Nanobody design against a Polynucleobacter HTH domain-containing protein

The target is an HTH domain-containing protein from an unclassified Polynucleobacter.

Target sequence, possibly a single domain of the protein: MATIIDAALTVLKTANKPLSADEIYVEICKSQLFEFKSQDPKAILKAQLRKNCLGFTGKSAAETPRLKQLIDKTFQIL

Starting nanobody, numbered sequentially along the chain: QVQLVESGGGLVQAGGSLRLSCAASGFTFGINVMGWYRQAPGKEREFVAAIYVRVPFSYYADSVKGRFTISRDNAKNTVYLQMNSLKPEDTAVYYCAVLHIPDDDDGDDYIYWGQGTQVTVSS

A model of the two together, with the target as the first chain:
Amino acid sequence: MATIIDAALTVLKTANKPLSADEIYVEICKSQLFEFKSQDPKAILKAQLRKNCLGFTGKSAAETPRLKQLIDKTFQIL
Amino acid sequence: QVQLVESGGGLVQAGGSLRLSCAASGFTFGINVMGWYRQAPGKEREFVAAIYVRVPFSYYADSVKGRFTISRDNAKNTVYLQMNSLKPEDTAVYYCAVLHIPDDDDGDDYIYWGQGTQVTVSS
Repeated sequence: MATIIDAALTVLKTANKPLSADEIYVEICKSQLFEFKSQDPKAILKAQLRKNCLGFTGKSAAETPRLKQLIDKTFQIL
Repeated sequence: QVQLVESGGGLVQAGGSLRLSCAASGFTFGINVMGWYRQAPGKEREFVAAIYVRVPFSYYADSVKGRFTISRDNAKNTVYLQMNSLKPEDTAVYYCAVLHIPDDDDGDDYIYWGQGTQVTVSS
């Protein structure tokens, strides 16, 4: 079963360039990589992306981050 | 109140060097990516260099890689851009930028901008 982060990593790997959270969301839905069941799926995605970014110290930060957020707010695979 | 104060701009001949500074204040907590953008007359603002405050990671636009070095002094909340081997095409207003990433689930990340400092490279 693919996670939201697994779906995001697949999108980023295919694009081979940094993408915004909105662009990642559109591609996950377009490619049917994850089925969101939330009333606010973009918010869920953004929270998951942030928790997996290098340097994040908030609640539930991933022990092994797999992403980085660039200064323009886009995301890229570590 | 978040404030970004740039300094170090000026006029320099091609091949010369300048060092820009950006002192940030008003941040209490959070994850910050600090960096520099530049804008030449009639052109869009473009990325130059960025550095993470909490981890040893920095990155550069291809056009400046090898010539510019970004560094930080966390005790002073200051980031520096050492610009060597300057070219006329480096002429621009240089803006300090800080991406603030809140450490909660509902906060939005936000980019703060400085006022800019002029760099002019004459041939």

No binding experiment backs what follows; all structures and outcomes are predictions.

Introduced into the binder, alanine in place of Gly35 in CDR1 gives a predicted affinity that is severely compromised. The glycine only grazes target Ile71, and with alanine no reliable binding pose emerges. There may be no room here for even a methyl group.

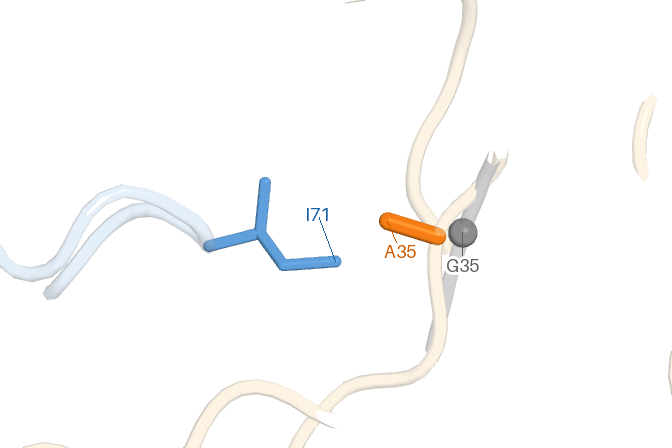
Alanine in place of Gly35, overlaid on the earlier pose near target Ile71, with the old residue gray, the new orange and the target blue. In every panel, a dashed line is a polar contact in that particular model; the description keeps to bonds found in a majority of the models.

The complex with a binder bearing lysine in place of Tyr52 in CDR2 and tyrosine in place of Asp109 in CDR3 is predicted to be far looser than with the starting design. Tyr52 hydrogen-bonds to the backbone of target Gln69, while Asp109 bonds to target Gln69 and Lys73. The variant cannot be placed with confidence, and either substitution could be responsible.

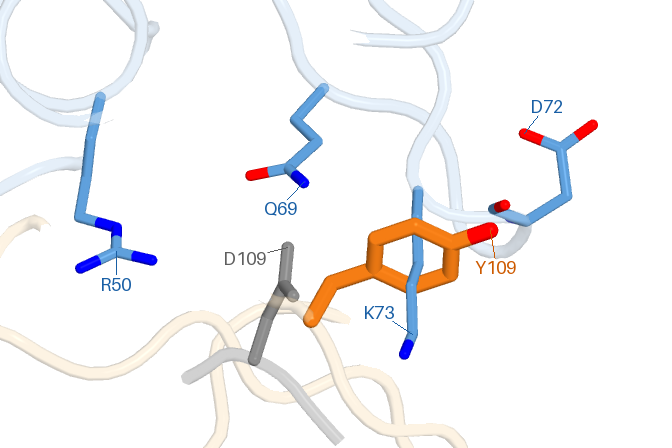
Tyrosine in place of Asp109, overlaid on the earlier pose, with target Arg50, Gln69, Asp72 and Lys73.

Asparagine in place of Gly35 sharply reduces predicted target engagement. Like alanine, it leaves no dependable pose, suggesting that added bulk, polar or not, is unwelcome at this site near target Ile71.

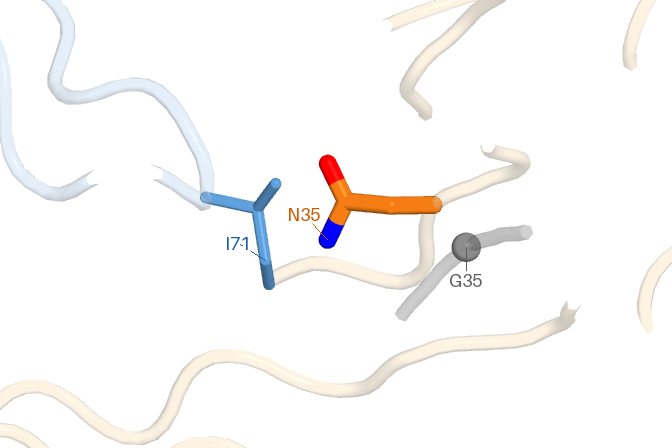
Asparagine in place of Gly35, beside target Ile71.

Aspartate in place of Tyr52 and phenylalanine in place of Leu99 in CDR3 give a computed affinity that is greatly weakened. Leu99 rests against target Gln69, Ile71 and Lys73, where a ring may fit poorly, but losing the tyrosine could equally explain the lack of a settled pose. The starting nanobody remains the working design.

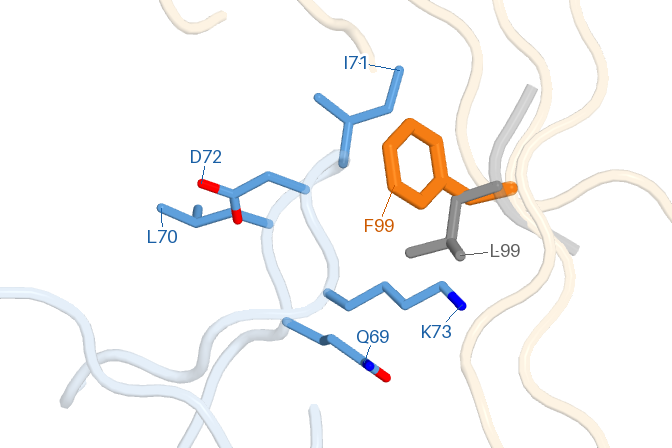
Phenylalanine in place of Leu99, overlaid on the earlier pose, with target Gln69 through Lys73.

With glutamate in place of Tyr110 in CDR3, the complex is predicted to be tighter than with the working design. Both side chains only brush target Lys73. A negative charge near that lysine may help, but the contacts do not explain the gain. Glu110 is carried forward.

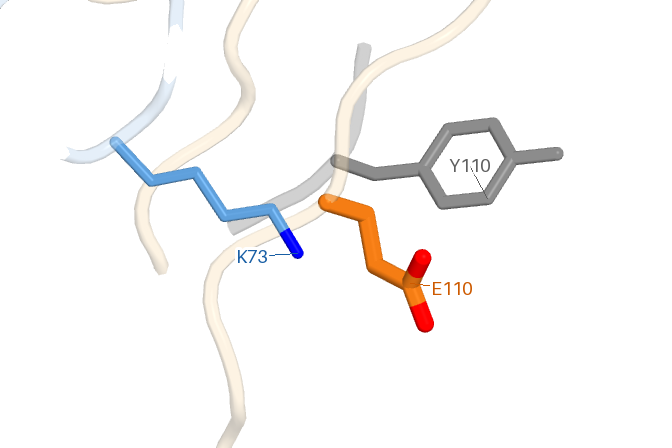
Glutamate in place of Tyr110, near target Lys73.

In CDR3, leucine in place of Pro102 and valine in place of Asp109 strongly reduce modelled engagement. Pro102 lightly touches target Arg50 and Phe56, and Asp109 now adds a salt bridge with target Lys73 to its hydrogen bonds. The variant has no convincing pose, perhaps because valine cannot pair with the lysine or because the proline helps shape the loop.

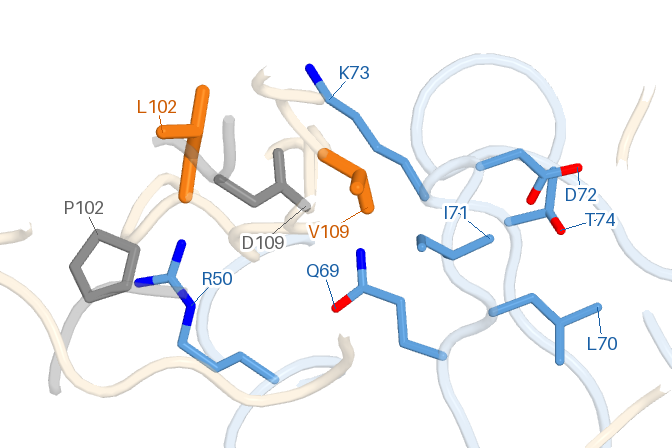
Valine in place of Asp109 and leucine in place of Pro102, overlaid on the earlier pose, with target Arg50 and Gln69 through Thr74.

Introduced together into CDR3, tyrosines in place of Leu99 and Gly107 give a much lower predicted affinity. In the working design, Leu99 lies against target Gln69 and Ile71, and the Gly107 backbone hydrogen-bonds to target Arg50. Either large ring could disturb this arrangement, and no trustworthy pose is found.

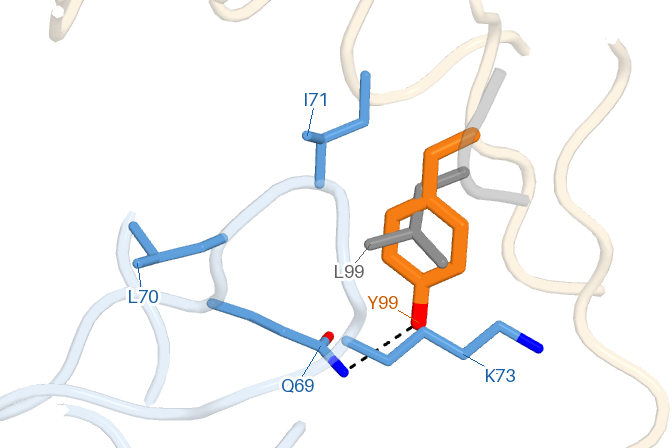
Tyrosine in place of Leu99, with target Gln69, Leu70, Ile71 and Lys73.

The binder bearing glutamine in place of Val33 in CDR1 and valine in place of Ile101 in CDR3 is expected to form a tighter complex. Gln33 keeps the old contact with target Ile71 and adds hydrogen bonds to the target backbone at Gln69 and Ile71. Val101 meets target Arg50 and Phe56 as isoleucine does, and binder Tyr52 gains contact with target Leu54. The glutamine's amide is a plausible contributor, though this round does not isolate it. Both substitutions join the working design.

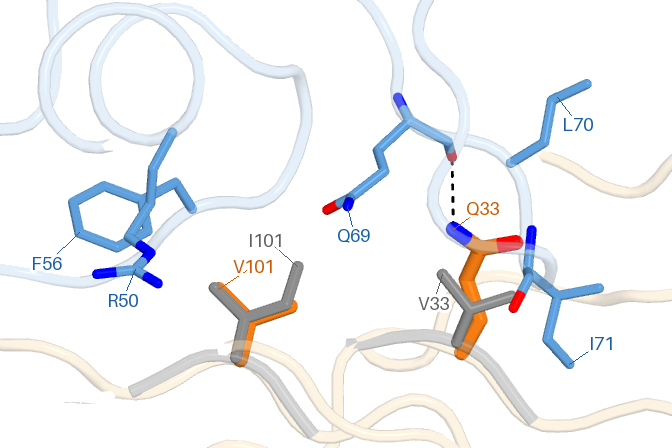
Glutamine in place of Val33 and valine in place of Ile101, with target Arg50, Phe56 and Gln69 through Ile71.

Leucine in place of Asp103 and threonine in place of Ile111, both in CDR3, reduce predicted engagement. Leu103 retains contact with target Gly58 and adds a backbone-to-backbone hydrogen bond with target Lys59. Thr111 trades packing against target Lys73 for a bond to the backbone of target Ile71. The new bonds may not repay the lost packing or negative charge, and neither substitution is kept.

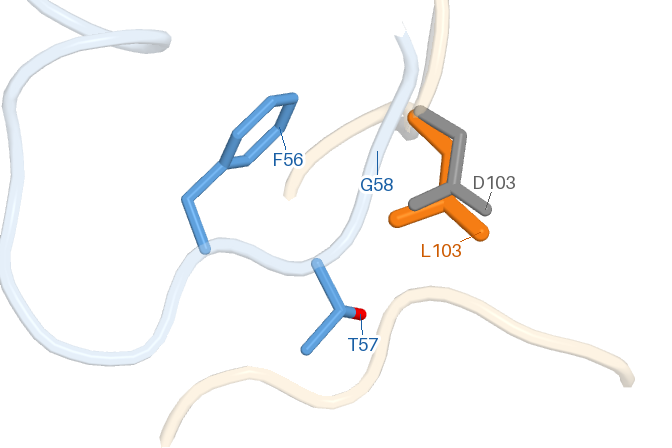
Leucine in place of Asp103, with target Phe56, Thr57 and Gly58.

Asparagine in place of Ala50 in CDR2 and serine in place of Gly107 give a modelled affinity that is badly compromised. Binder position 50 still touches target Ile71, and the backbone at 107 still bonds to target Arg50, but binder Gln33 loses its packing against Ile71. Crowding around that isoleucine is possible, although the contacts hardly account for so large a drop.

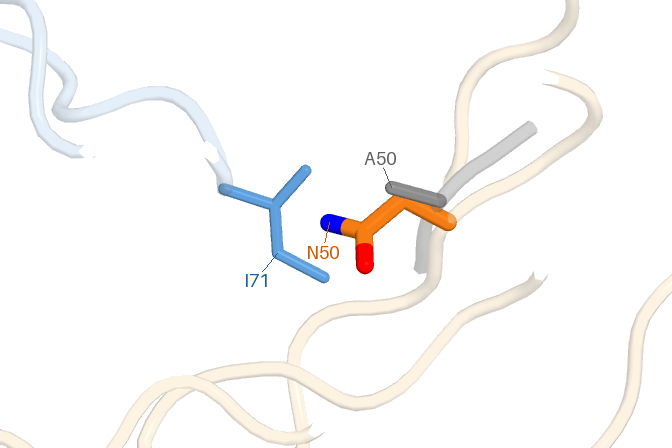
Asparagine in place of Ala50, beside target Ile71.

With serine in place of Phe29 and alanine in place of Gln33, both in CDR1, the complex is predicted to be looser. Neither residue at 29 contacts the target consistently. Ala33 still touches target Ile71 but lacks the amide that bonds to the target backbone, and binder Tyr52 loses contact with target Leu54. This fits a useful role for Gln33, without excluding an indirect one for Phe29.

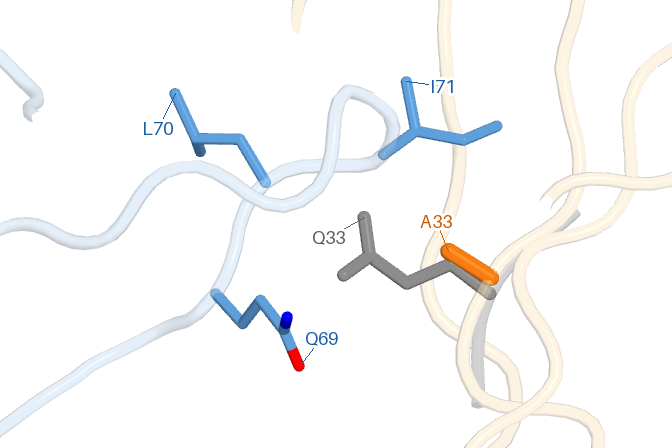
Alanine in place of Gln33, with target Gln69, Leu70 and Ile71.

Isoleucine in place of Leu99 and leucine in place of Ile111 greatly reduce computed engagement. Ile99 keeps target Ile71 and Lys73 but loses Gln69, while position 111 goes from resting on Lys73 to merely skimming it and Ile71. Binder Asp103 gains a backbone bond with target Lys59, and binder Tyr52 parts from target Leu54. Since both swaps preserve size and nonpolar character, side-chain shape appears to matter.

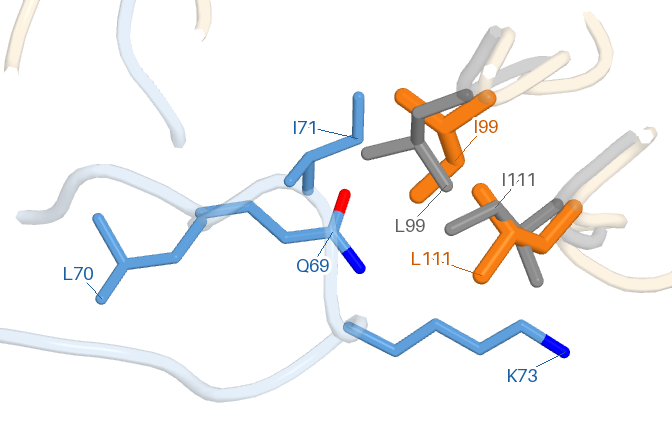
Isoleucine in place of Leu99 and leucine in place of Ile111, with target Gln69, Leu70, Ile71 and Lys73.

Introduced into the binder, arginine in place of Gly35 and tyrosine in place of Phe57 in CDR2 give a far weaker predicted affinity. Phe57 leans on target Lys68 in the working design, whereas the variant has no reliable pose. Earlier rounds make the long arginine near target Ile71 a suspect, leaving the effect of the tyrosine's hydroxyl unknown.

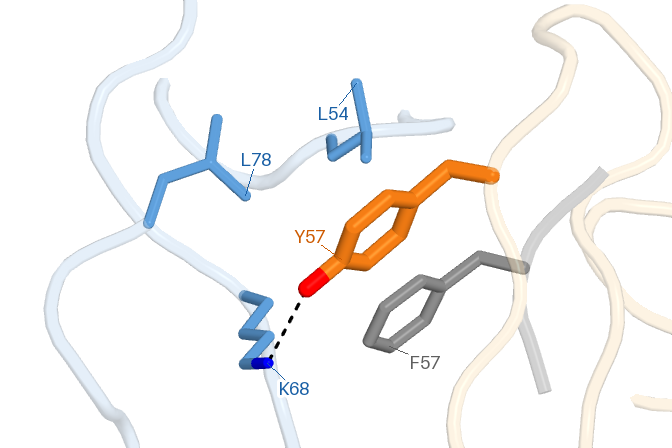
Tyrosine in place of Phe57, with target Leu54, Lys68 and Leu78.

The modelled complex is much looser with serine in place of Gln33 and tryptophan in place of Leu99. No clear binding mode remains. Serine may be too short to reach the target backbone as glutamine does, and tryptophan may be too broad for leucine's space among target Gln69, Ile71 and Lys73.

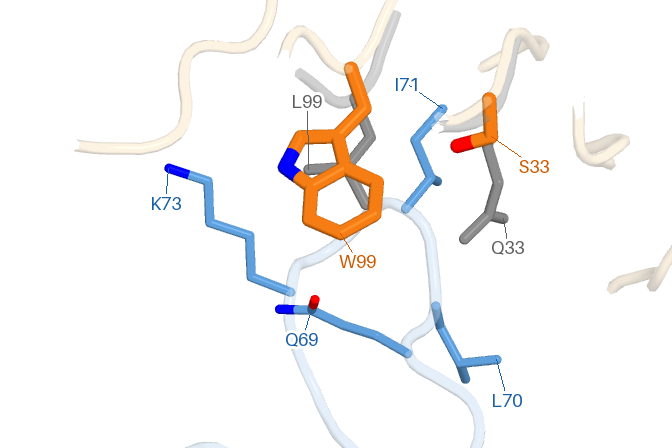
Tryptophan in place of Leu99 and serine in place of Gln33, with target Gln69, Leu70, Ile71 and Lys73.

Tryptophan in place of Tyr59 in CDR2 and tyrosine in place of Leu99 steeply reduce predicted engagement. Tyr59 lies on target Leu70 and hydrogen-bonds to the backbone of target Ile71, a geometry tryptophan may not reproduce. As in every round with an aromatic residue at 99, the binder's placement becomes uncertain.

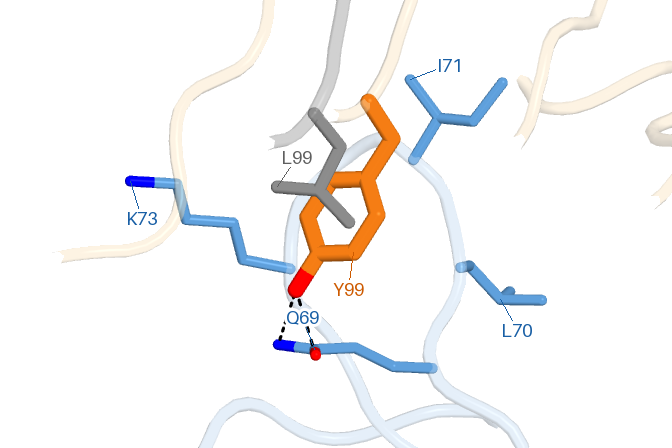
Tyrosine in place of Leu99, near target Gln69, Leu70, Ile71 and Lys73.

Tyrosine in place of Asn32 in CDR1 and serine in place of Arg54 in CDR2 give a predicted affinity that is improved. Asn32 scarcely reaches target Leu54 and Gly55, whereas Tyr32 packs against both and against target Gln69, and hydrogen-bonds to the Leu54 backbone. Binder position 54 exchanges contact with target Thr57 for a bond to the Gly55 backbone.

Elsewhere, binder Asp103 trades packing against target Gly58 for a backbone bond with target Lys59. Binder Phe57 leaves target Lys68, and binder Gly107 loses its bond to target Arg50. A closer fit to the target loop seems to outweigh these losses, and both substitutions enter the working design.

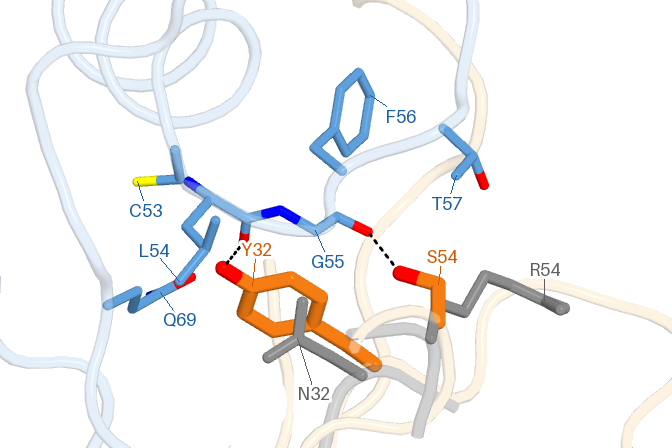
Tyrosine in place of Asn32 and serine in place of Arg54, with target Cys53 through Thr57 and Gln69.

The binder bearing valine in place of Tyr32 and histidine in place of Gly107 is predicted to form a far looser complex. The shorter Val32 loses the tyrosine's packing and hydrogen bond and just grazes target Gly55. His107, like the glycine, makes only glancing contact with target Arg50. Binder Val55 and Pro102 lose their packing against target Gly55 and Arg50 respectively, and binder Asp103 shifts from target Lys59 back to Gly58. Either substitution could contribute, and neither is kept.

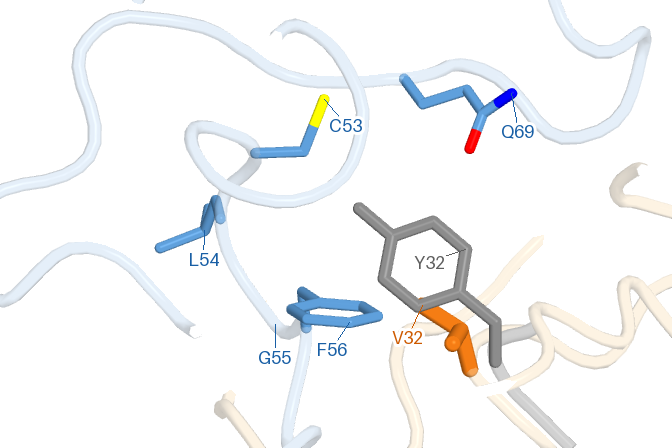
Valine in place of Tyr32, with target Cys53 through Phe56 and Gln69.

The best design overall carries Tyr32, Gln33, Ser54, Val101 and Glu110. It is predicted to bind far better than the starting nanobody, with a confidently modelled interface.

Final sequence: QVQLVESGGGLVQAGGSLRLSCAASGFTFGIYQMGWYRQAPGKEREFVAAIYVSVPFSYYADSVKGRFTISRDNAKNTVYLQMNSLKPEDTAVYYCAVLHVPDDDDGDDEIYWGQGTQVTVSS

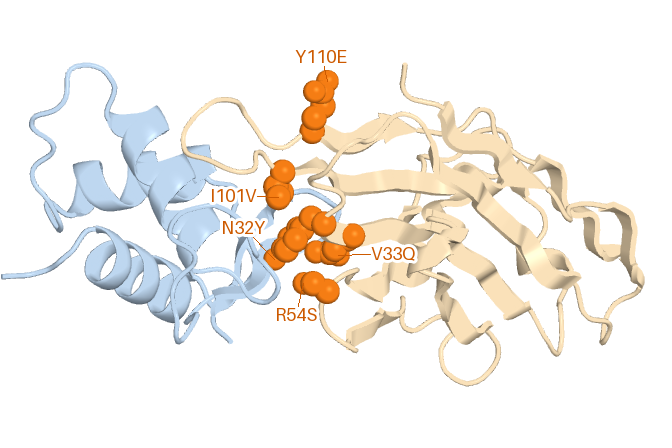
The whole final complex, with the target pale blue, the binder pale orange and side chains that differ from the start as orange spheres.

The predictions favor a binder that surrounds target Ile71 with close-fitting side chains, here Gln33, Ala50, Leu99 and the framework aromatics Tyr37 and Phe47. They also favor amide and hydroxyl groups that reach the target backbone: binder Gln33, Tyr52 and Tyr59 along target Gln69 to Ile71, and binder Tyr32 and Ser54 at target Leu54 and Gly55. The binder's nonpolar Val55 and Phe57 cover the same loop.

In CDR3, the favored design sets aliphatic Val101 against target Arg50 and Phe56, and Ile111 against target Asp72 and Lys73. Acidic residues face the target's basic ones, with Asp105 forming a salt bridge to target Lys51, the Asp104 backbone bonding to target Arg50, and Asp109 and Glu110 lying near target Lys73.

The predictions argue most directly against adding a side chain at binder Gly35. They also disfavor replacing Tyr52, Leu99, Gly107, Asp109 or Ile111, or shortening Tyr32 or Gln33, though that evidence comes entirely from paired substitutions.